Tuning a minibinder against a YdaS family helix-turn-helix protein

The target is a YdaS family helix-turn-helix protein from Laribacter hongkongensis, and the sequence used here may be just one domain of it. The binding site is a mostly helical surface where hydrophobic side chains sit among polar and positively charged ones. The binder is an 89-residue helical minibinder.

Target sequence: MTLAEYFKKHRGRRVPMAKAMGIDPVYLSQMSCGSKPVPVHRALQIADLTQGEVSVSELRSDLSWLEVKVDFAQAAGHTPRRSLPVAD

Starting binder: MSEKDKKFLVATILGQGKAIQELRNLVKKFGMDPDTAFELIANKMRKNYEEALEYFKNNPKVREILKESFESSMAELKQKLKDVKKELQ

In silico complex, binder last:
């Protein structure tokens, strides 16, 4: 589903999501309505935070090849990174 | 590309967003100088970006995505530095 449809279905999640992302809720709303582009790292973050309800391809159609399944440990609300090195 | 490669790429890019979020914590919770905290985070982001570029040295499509993500993440980090400095005034 689109990010806009996600927020319509799940009322009250925009502000908590923006806080979890460390961004202004206005910026998140602008990406949701298409007023601002969605950077790659935000597309992946939103897809992760929505547990795939908003897919990467929904936010960035040029990145449809980059879909990764969310596992059950992610659904438990822990950090998404488990086995791969990332920025410390 | 393999699922392992996709997971590495995704983890690298998600780590950039998480690193940006740590700036305020280093300054406000741990009392670190804002410019020192910025340089620490920026250096870690660059190191991880360069490691990912080497890993994907033969994949121009992925290298373009890594560059886009790193550049936008650095711009966000610079803006976050300005925001944190204003909060300390």
């Amino acid at each position: 589903m689109t990010l806009a449809e996600y927020f319509k279905k799940h009322r009250g999640r925009r502000v908590p999501m923006a806080k979890a992302m460390g961004i202004d809720p206005v910026y998140l709303s602008q990406m949701s309505c298409g007023s601002k582009p969605v950077p790659v790292h935000r597309a992946l973050q939103i897809a992760d935070l929505t547990q795939g309800e908003v897919s990467v391809s929904e936010l960035r159609s040029d990145l449809s090849w980059l879909e990764v399944k969310v596992d059950f440990a992610q659904a438990a609300g822990h950090t998404p990174r488990r086995s791969l090195p990332v920025a410390d | 590309m393999s699922e392992k490669d996709k997971k590495f790429l995704v983890a690298t890019i998600l780590g950039q967003g998480k690193a940006i979020q740590e700036l305020r914590n280093l300054v406000k919770k741990f009392g670190m100088d804002p410019d020192t905290a910025f340089e620490l985070i920026a250096n870690k982001m660059r190191k991880n970006y360069e490691e990912a570029l080497e890993y994907f040295k033969n994949n121009p499509k992925v290298r373009e995505i890594l560059k886009e993500s790193f550049e936008s993440s650095m711009a966000e980090l610079k803006q976050k530095l300005k925001d944190v400095k204003k909060e300390l005034q």

At the outset, the binder meets the target with its first and third helices. On the first, L9, V10, I13 and L14 cover a patch that includes the target's V40, L44, L66 and V68, while Q21 reaches the target's A20, M21 and G22. The third runs from the target's W65, past V40, to H41 and R42.

All structures and effects described here come from computer prediction, and none has been measured. Each variant makes a substitution in the binder and is compared with the working design, meaning the best one so far.

What happens with A11->V, on the first helix? Predicted binding is about the same. The binder's alanine only grazes the target's R81, and valine finds no lasting partner. The binder shifts its pose, but a little more hydrophobic bulk at this fringe position seems to make little difference. Alanine stays.

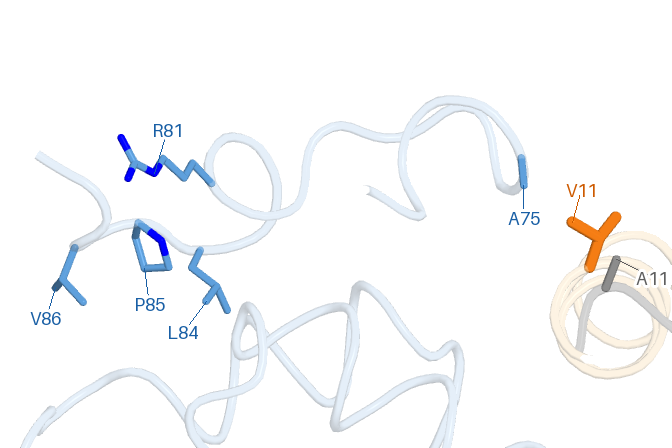
The binder's A11->V near target R81, L84 and P85, with the old side chain in gray, the new one in orange and target residues in blue. The close-ups each come from a single predicted structure, whose polar contacts are dashed; the text counts only contacts that most of the models share.

How does I13->Y fare, further along the same helix? It brings a large predicted loss. The binder's isoleucine nestles against the target's V40, H41 and L44, whereas the tyrosine variant cannot be placed on the target with confidence. A likely reading is that this spot suits a compact hydrophobic side chain and has no room for a long ring with a polar tip.

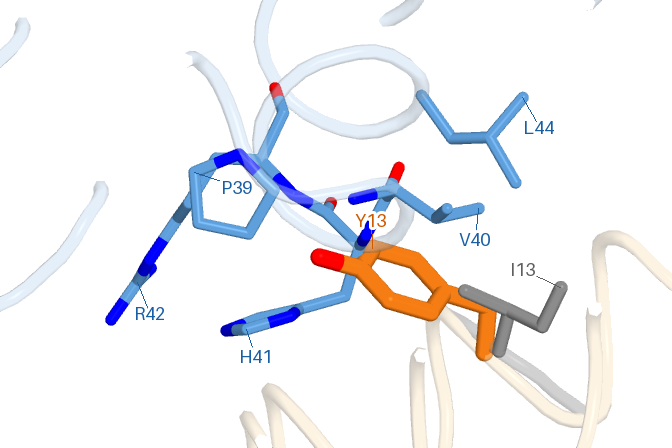
I13->Y beside target V40, H41 and L44, with the variant laid onto the earlier design's pose.

What about N48->F, on the second helix? This variant is predicted to bind worse. Neither asparagine nor phenylalanine keeps any steady contact with the target, although elsewhere the binder's S69 loses touch with the target's V40. The effect may be indirect, passed along through the binder's own packing, but the contacts at position 48 do not explain it.

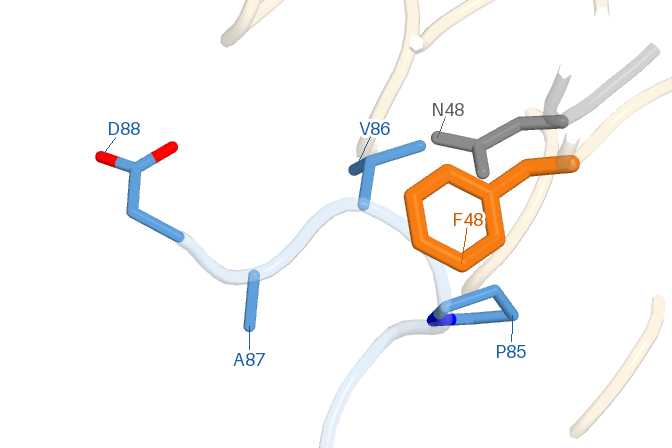
N48->F, shown with target P85, V86, A87 and D88.

On the third helix, what does E68->W do? The variant is predicted to bind much more weakly. The binder's glutamate lies against the target's V40 and forms a salt bridge, a pairing of opposite charges, with the target's R60. With tryptophan, no reliable binding arrangement emerges. The substitution removes the charge and adds a lot of bulk, and either could be responsible.

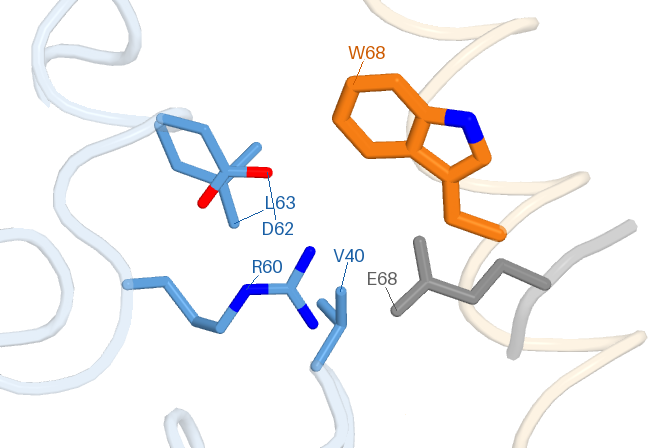
E68->W, with target V40, R60, D62 and L63.

How about E76->H, two turns further on? The result is a predicted loss. The binder's glutamate rests against the target's H41, hydrogen-bonds to it and makes a salt bridge with the target's R42. Histidine only skims the target's M21, G22 and R42, and the pose moves. The binder's E68 picks up a hydrogen bond to the backbone of target V40, but its I13 leaves V40 and its Q21 leaves target M21 and G22. A mostly neutral ring appears to be a poor stand-in for an acid here.

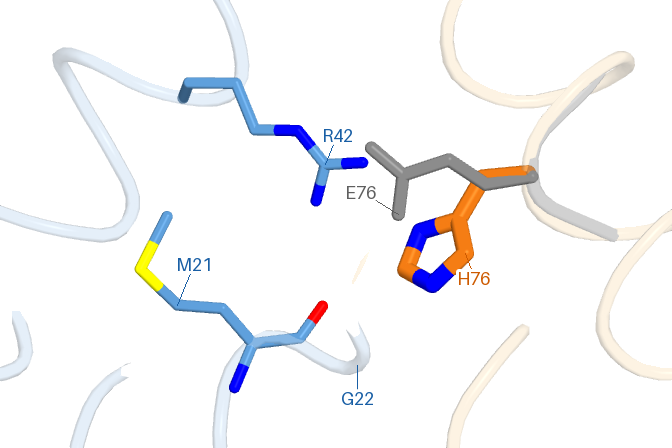
E76->H near target M21, G22 and R42, with the old binder laid onto the new pose.

What comes of I65->V? It is predicted to bind better and becomes the working design. The binder's isoleucine touches the target's V40, L63 and W65. Valine, one carbon smaller, keeps V40 and W65 and gives up L63 as the pose shifts. Perhaps the smaller branched side chain lets the helix settle more comfortably while staying hydrophobic. A shorter list of contacts need not mean a poorer fit.

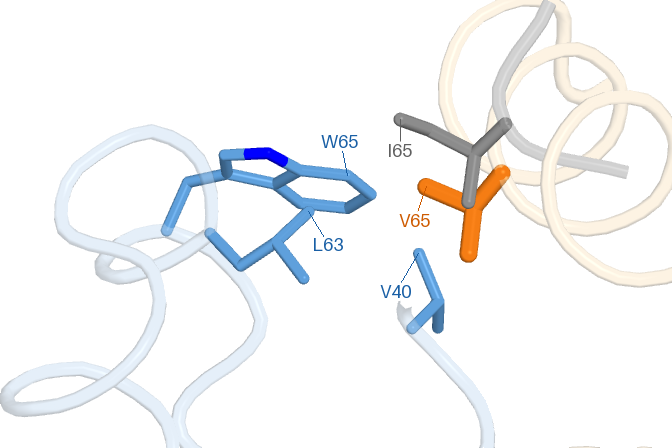
I65->V, with target V40, L63 and W65.

With valine in place, what does K80->M do? This one is predicted to bind more weakly. The binder's lysine donates a hydrogen bond to the backbone of the target's G22. Methionine is similarly long but has no amino group to donate one, and it merely brushes G22. The binder's V10 also loses contact with the target's V68. The missing hydrogen bond is the simplest explanation, and lysine is retained.

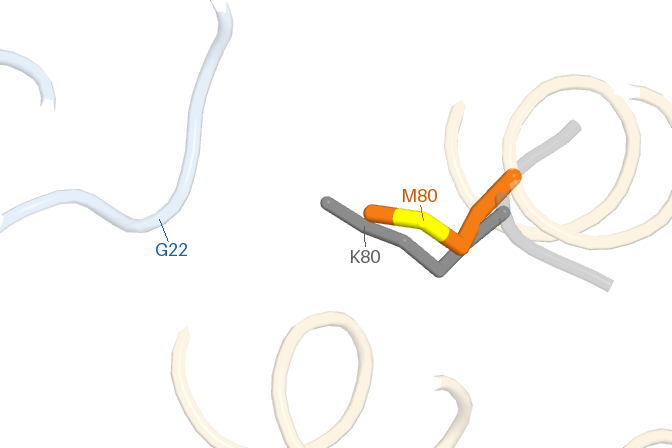
K80->M beside target G22.

What is the effect of S69->I? The predicted loss is large. The binder's small serine sits against the target's V40, and with isoleucine the complex has no trustworthy pose. A hydrophobic residue might seem a natural partner for valine, but the binder's I13, V65 and E68 already surround V40. There is probably too little space for a bigger, branched side chain.

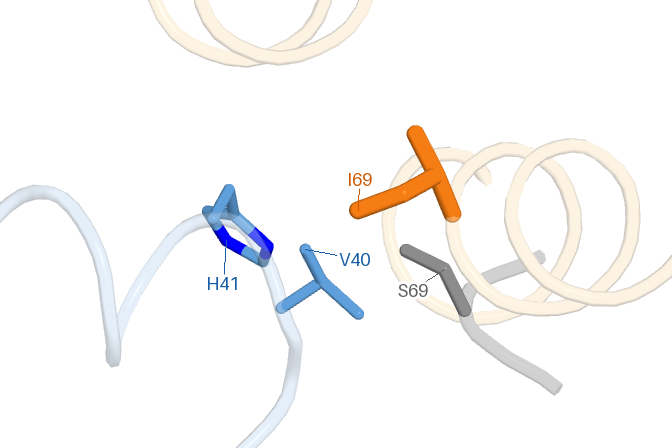
S69->I, with target V40 and H41.

One turn along, how does S72->D do? It gives a predicted gain and joins V65 in the working design. The binder's serine hydrogen-bonds to the target's H41, while aspartate instead lies against the target's P39. Extra negative charge may suit the neighborhood of the target's H41 and R42, though no new salt bridge appears, so that remains a guess.

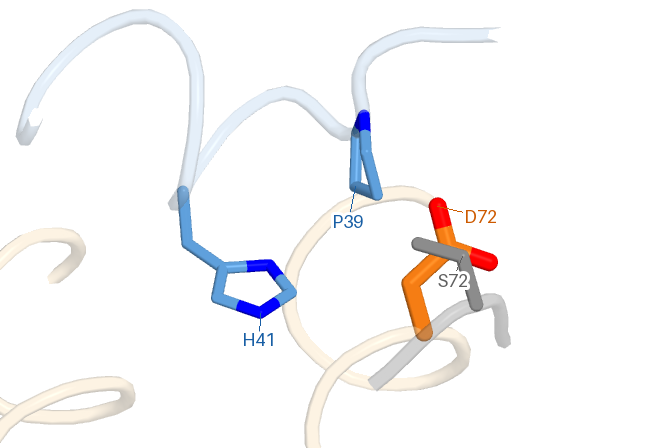
S72->D beside target P39 and H41.

What does E76->Q make of the contacts with the target's H41 and R42? The variant is predicted to bind far worse. Glutamine has nearly the shape of glutamate and hydrogen-bonds to both residues, but being neutral it cannot form the salt bridge. The binder's S69 also loses target V40, and its S73 loses a hydrogen bond to target H41. New contacts from binder K6 to target V68 and binder L9 to target W65 do not compensate. With shape so nearly preserved, charge looks like the important property.

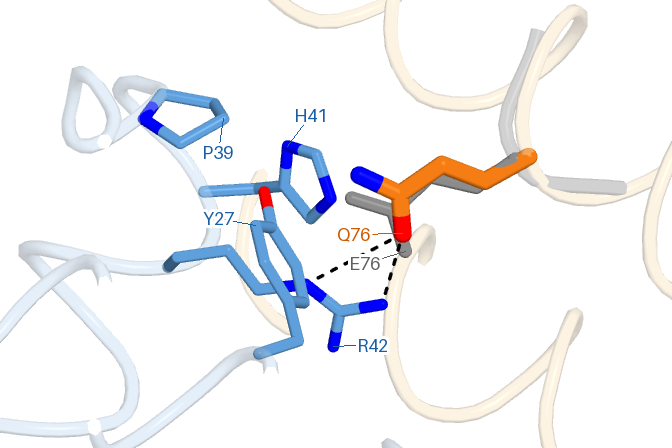
E76->Q, with target Y27, P39, H41 and R42.

Back on the first helix, what about Q21->D? It is predicted to bind worse. The binder's glutamine hydrogen-bonds to the backbone of the target's A20 and lies along the target's M21 and G22. Aspartate trades all of that for a salt bridge with the target's R42, and the binder's E68 comes away from target V40. Aspartate is shorter and lacks glutamine's hydrogen-bond donor. Since the binder's E76 already pairs with R42, a second acid may add less than the trade costs.

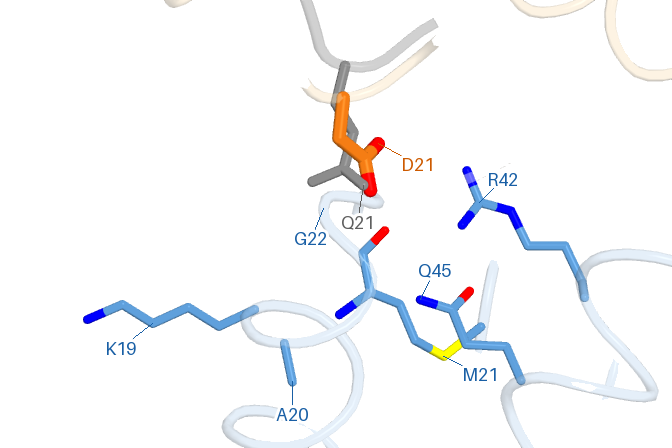
Q21->D, with target A20, M21, G22 and R42.

How does F30->E turn out? There is no real change in predicted binding. Neither side chain stays in contact with the target, which probably explains why such a drastic chemical swap matters so little. The pose shifts and the binder's E76 no longer rests against the target's H41, without an evident net cost. The working design keeps phenylalanine.

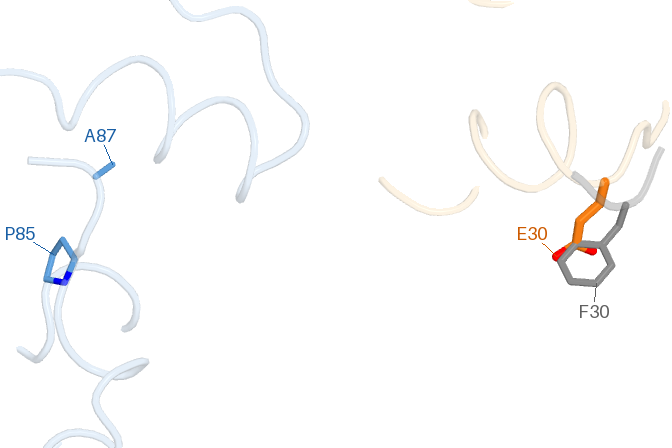
F30->E, shown with target P85 and A87.

What happens with E76->N? This is a large predicted loss. Asparagine is both neutral and shorter than glutamate, and it scarcely reaches the target's H41 and R42. As the pose shifts, the binder's M1 and L9 meet target W65 and its V10 meets target L44. However, its I13 and S69 lose target V40, and its Q21 loses target M21. Histidine, glutamine and asparagine all lack the salt bridge, which supports the idea that this position needs a negative charge.

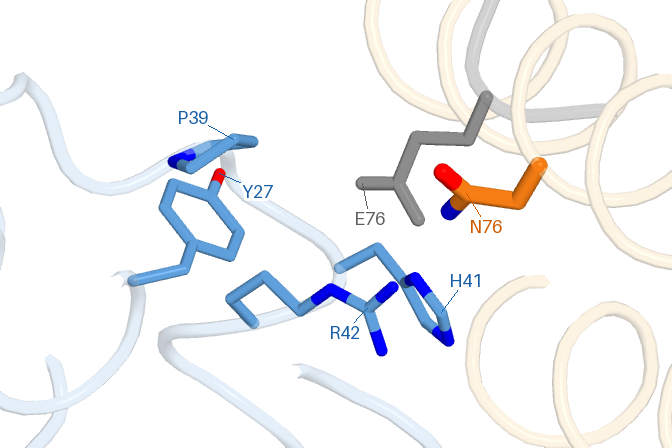
E76->N, with target Y27, P39, H41 and R42.

And E68->L? The variant is predicted to bind much more weakly. The binder's glutamate sits close to the target's D62, a like charge, and leucine removes that possible repulsion. But it also gives up the salt bridge to the target's R60, which it now hardly touches, and the contact with target V40. Leucine is far smaller than tryptophan, so bulk alone is unlikely to explain both results.

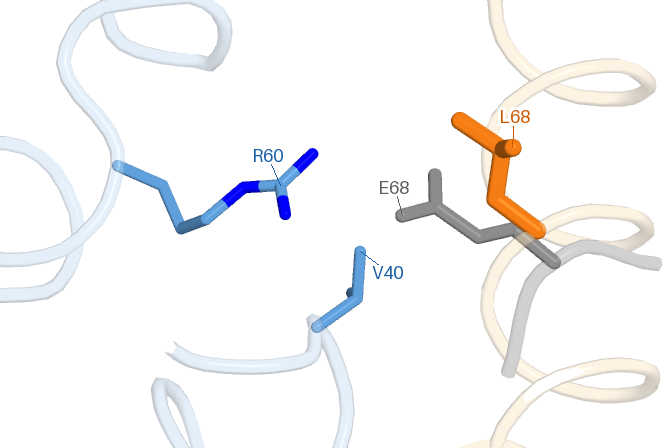
E68->L beside target V40 and R60.

What does E68->Y do at the same position? It is predicted to bind far worse. Tyrosine could in principle stack against an arginine or hydrogen-bond to it, but here it holds no lasting contact with the target. The binder's E76 also stops resting against target H41. The common thread with tryptophan and leucine is the missing acid, suggesting that the pairing with target R60 outweighs any repulsion from target D62.

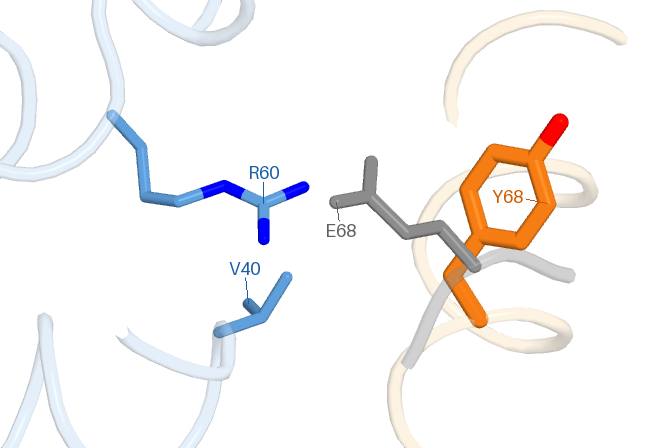
E68->Y beside target V40 and R60.

What follows from I20->M, on the first helix? A predicted loss. The binder's isoleucine makes only glancing contact with the target's H41, and methionine does the same with H41 and R42. The pose shifts, and the binder's E76 loses its snug fit against H41. The longer, more flexible side chain may disturb this polar cluster, although such faint contacts offer little to go on.

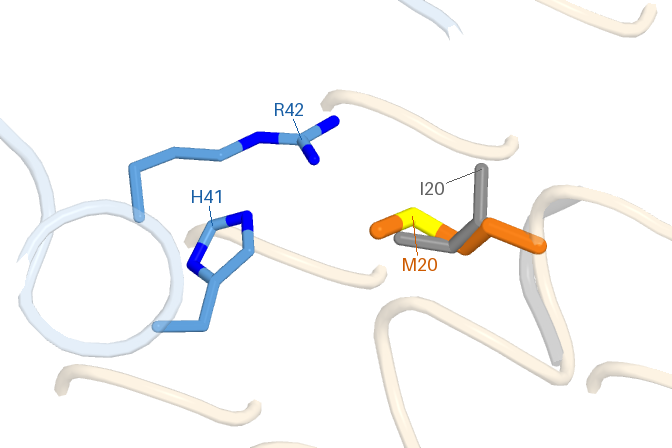
I20->M near target H41 and R42.

How does K61->R fare, on the third helix? It is predicted to bind more tightly and is carried forward. Both binder side chains lie against the target's W65, so the contacts alone do not explain the gain. Arginine keeps the positive charge but spreads it over a flat guanidinium group, which often sits well on a tryptophan ring and may do so here.

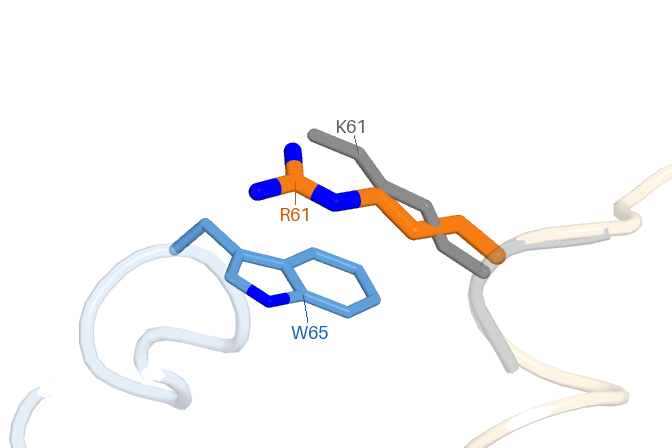
K61->R beside target W65.

The best design overall combines K61->R/I65->V/S72->D, all on the third helix. It is predicted to bind far better than the starting binder, and its interface is modelled with confidence.

Final binder: MSEKDKKFLVATILGQGKAIQELRNLVKKFGMDPDTAFELIANKMRKNYEEALEYFKNNPRVREVLKESFEDSMAELKQKLKDVKKELQ

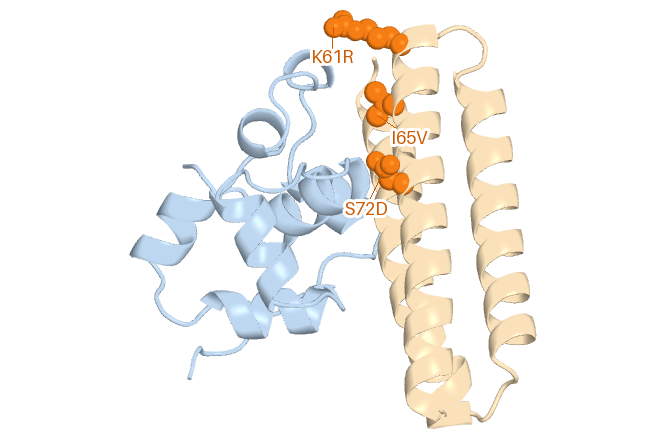
The whole final complex, with the target in pale blue, the binder in pale orange and the side chains that differ from the start as orange spheres.

In this model the first helix also covers more of the target. The binder's E3, K6, K7 and V10 gather around the target's F72, its K6 forms a salt bridge with target E67, and its L14 reaches target A73 and H78. These binder residues never changed, and their new contacts cannot be assigned to any one substitution.

For this target, the predictions favor a closely fitted hydrophobic center flanked by acids. Around the target's V40, they prefer modest side chains on the binder: isoleucine at 13, valine at 65 and a small serine at 69. The binder's L9, V10, L14 and V62 extend the hydrophobic surface, though they were not varied. Glutamates at binder positions 68 and 76, paired with the target's R60 and R42, are favored over every replacement tried. The predictions also favor arginine at binder position 61 against target W65, aspartate at 72 beside target P39, and hydrogen-bond donors at 21 and 80 for the target's backbone at A20 and G22.

They argue against adding bulk at binder positions 13 and 69, neutralizing either glutamate, or giving up those backbone hydrogen bonds, even for a new salt bridge. The substitutions tried at the fringe of the interface or away from it, at binder positions 11, 20, 30 and 48, offer no predicted gain.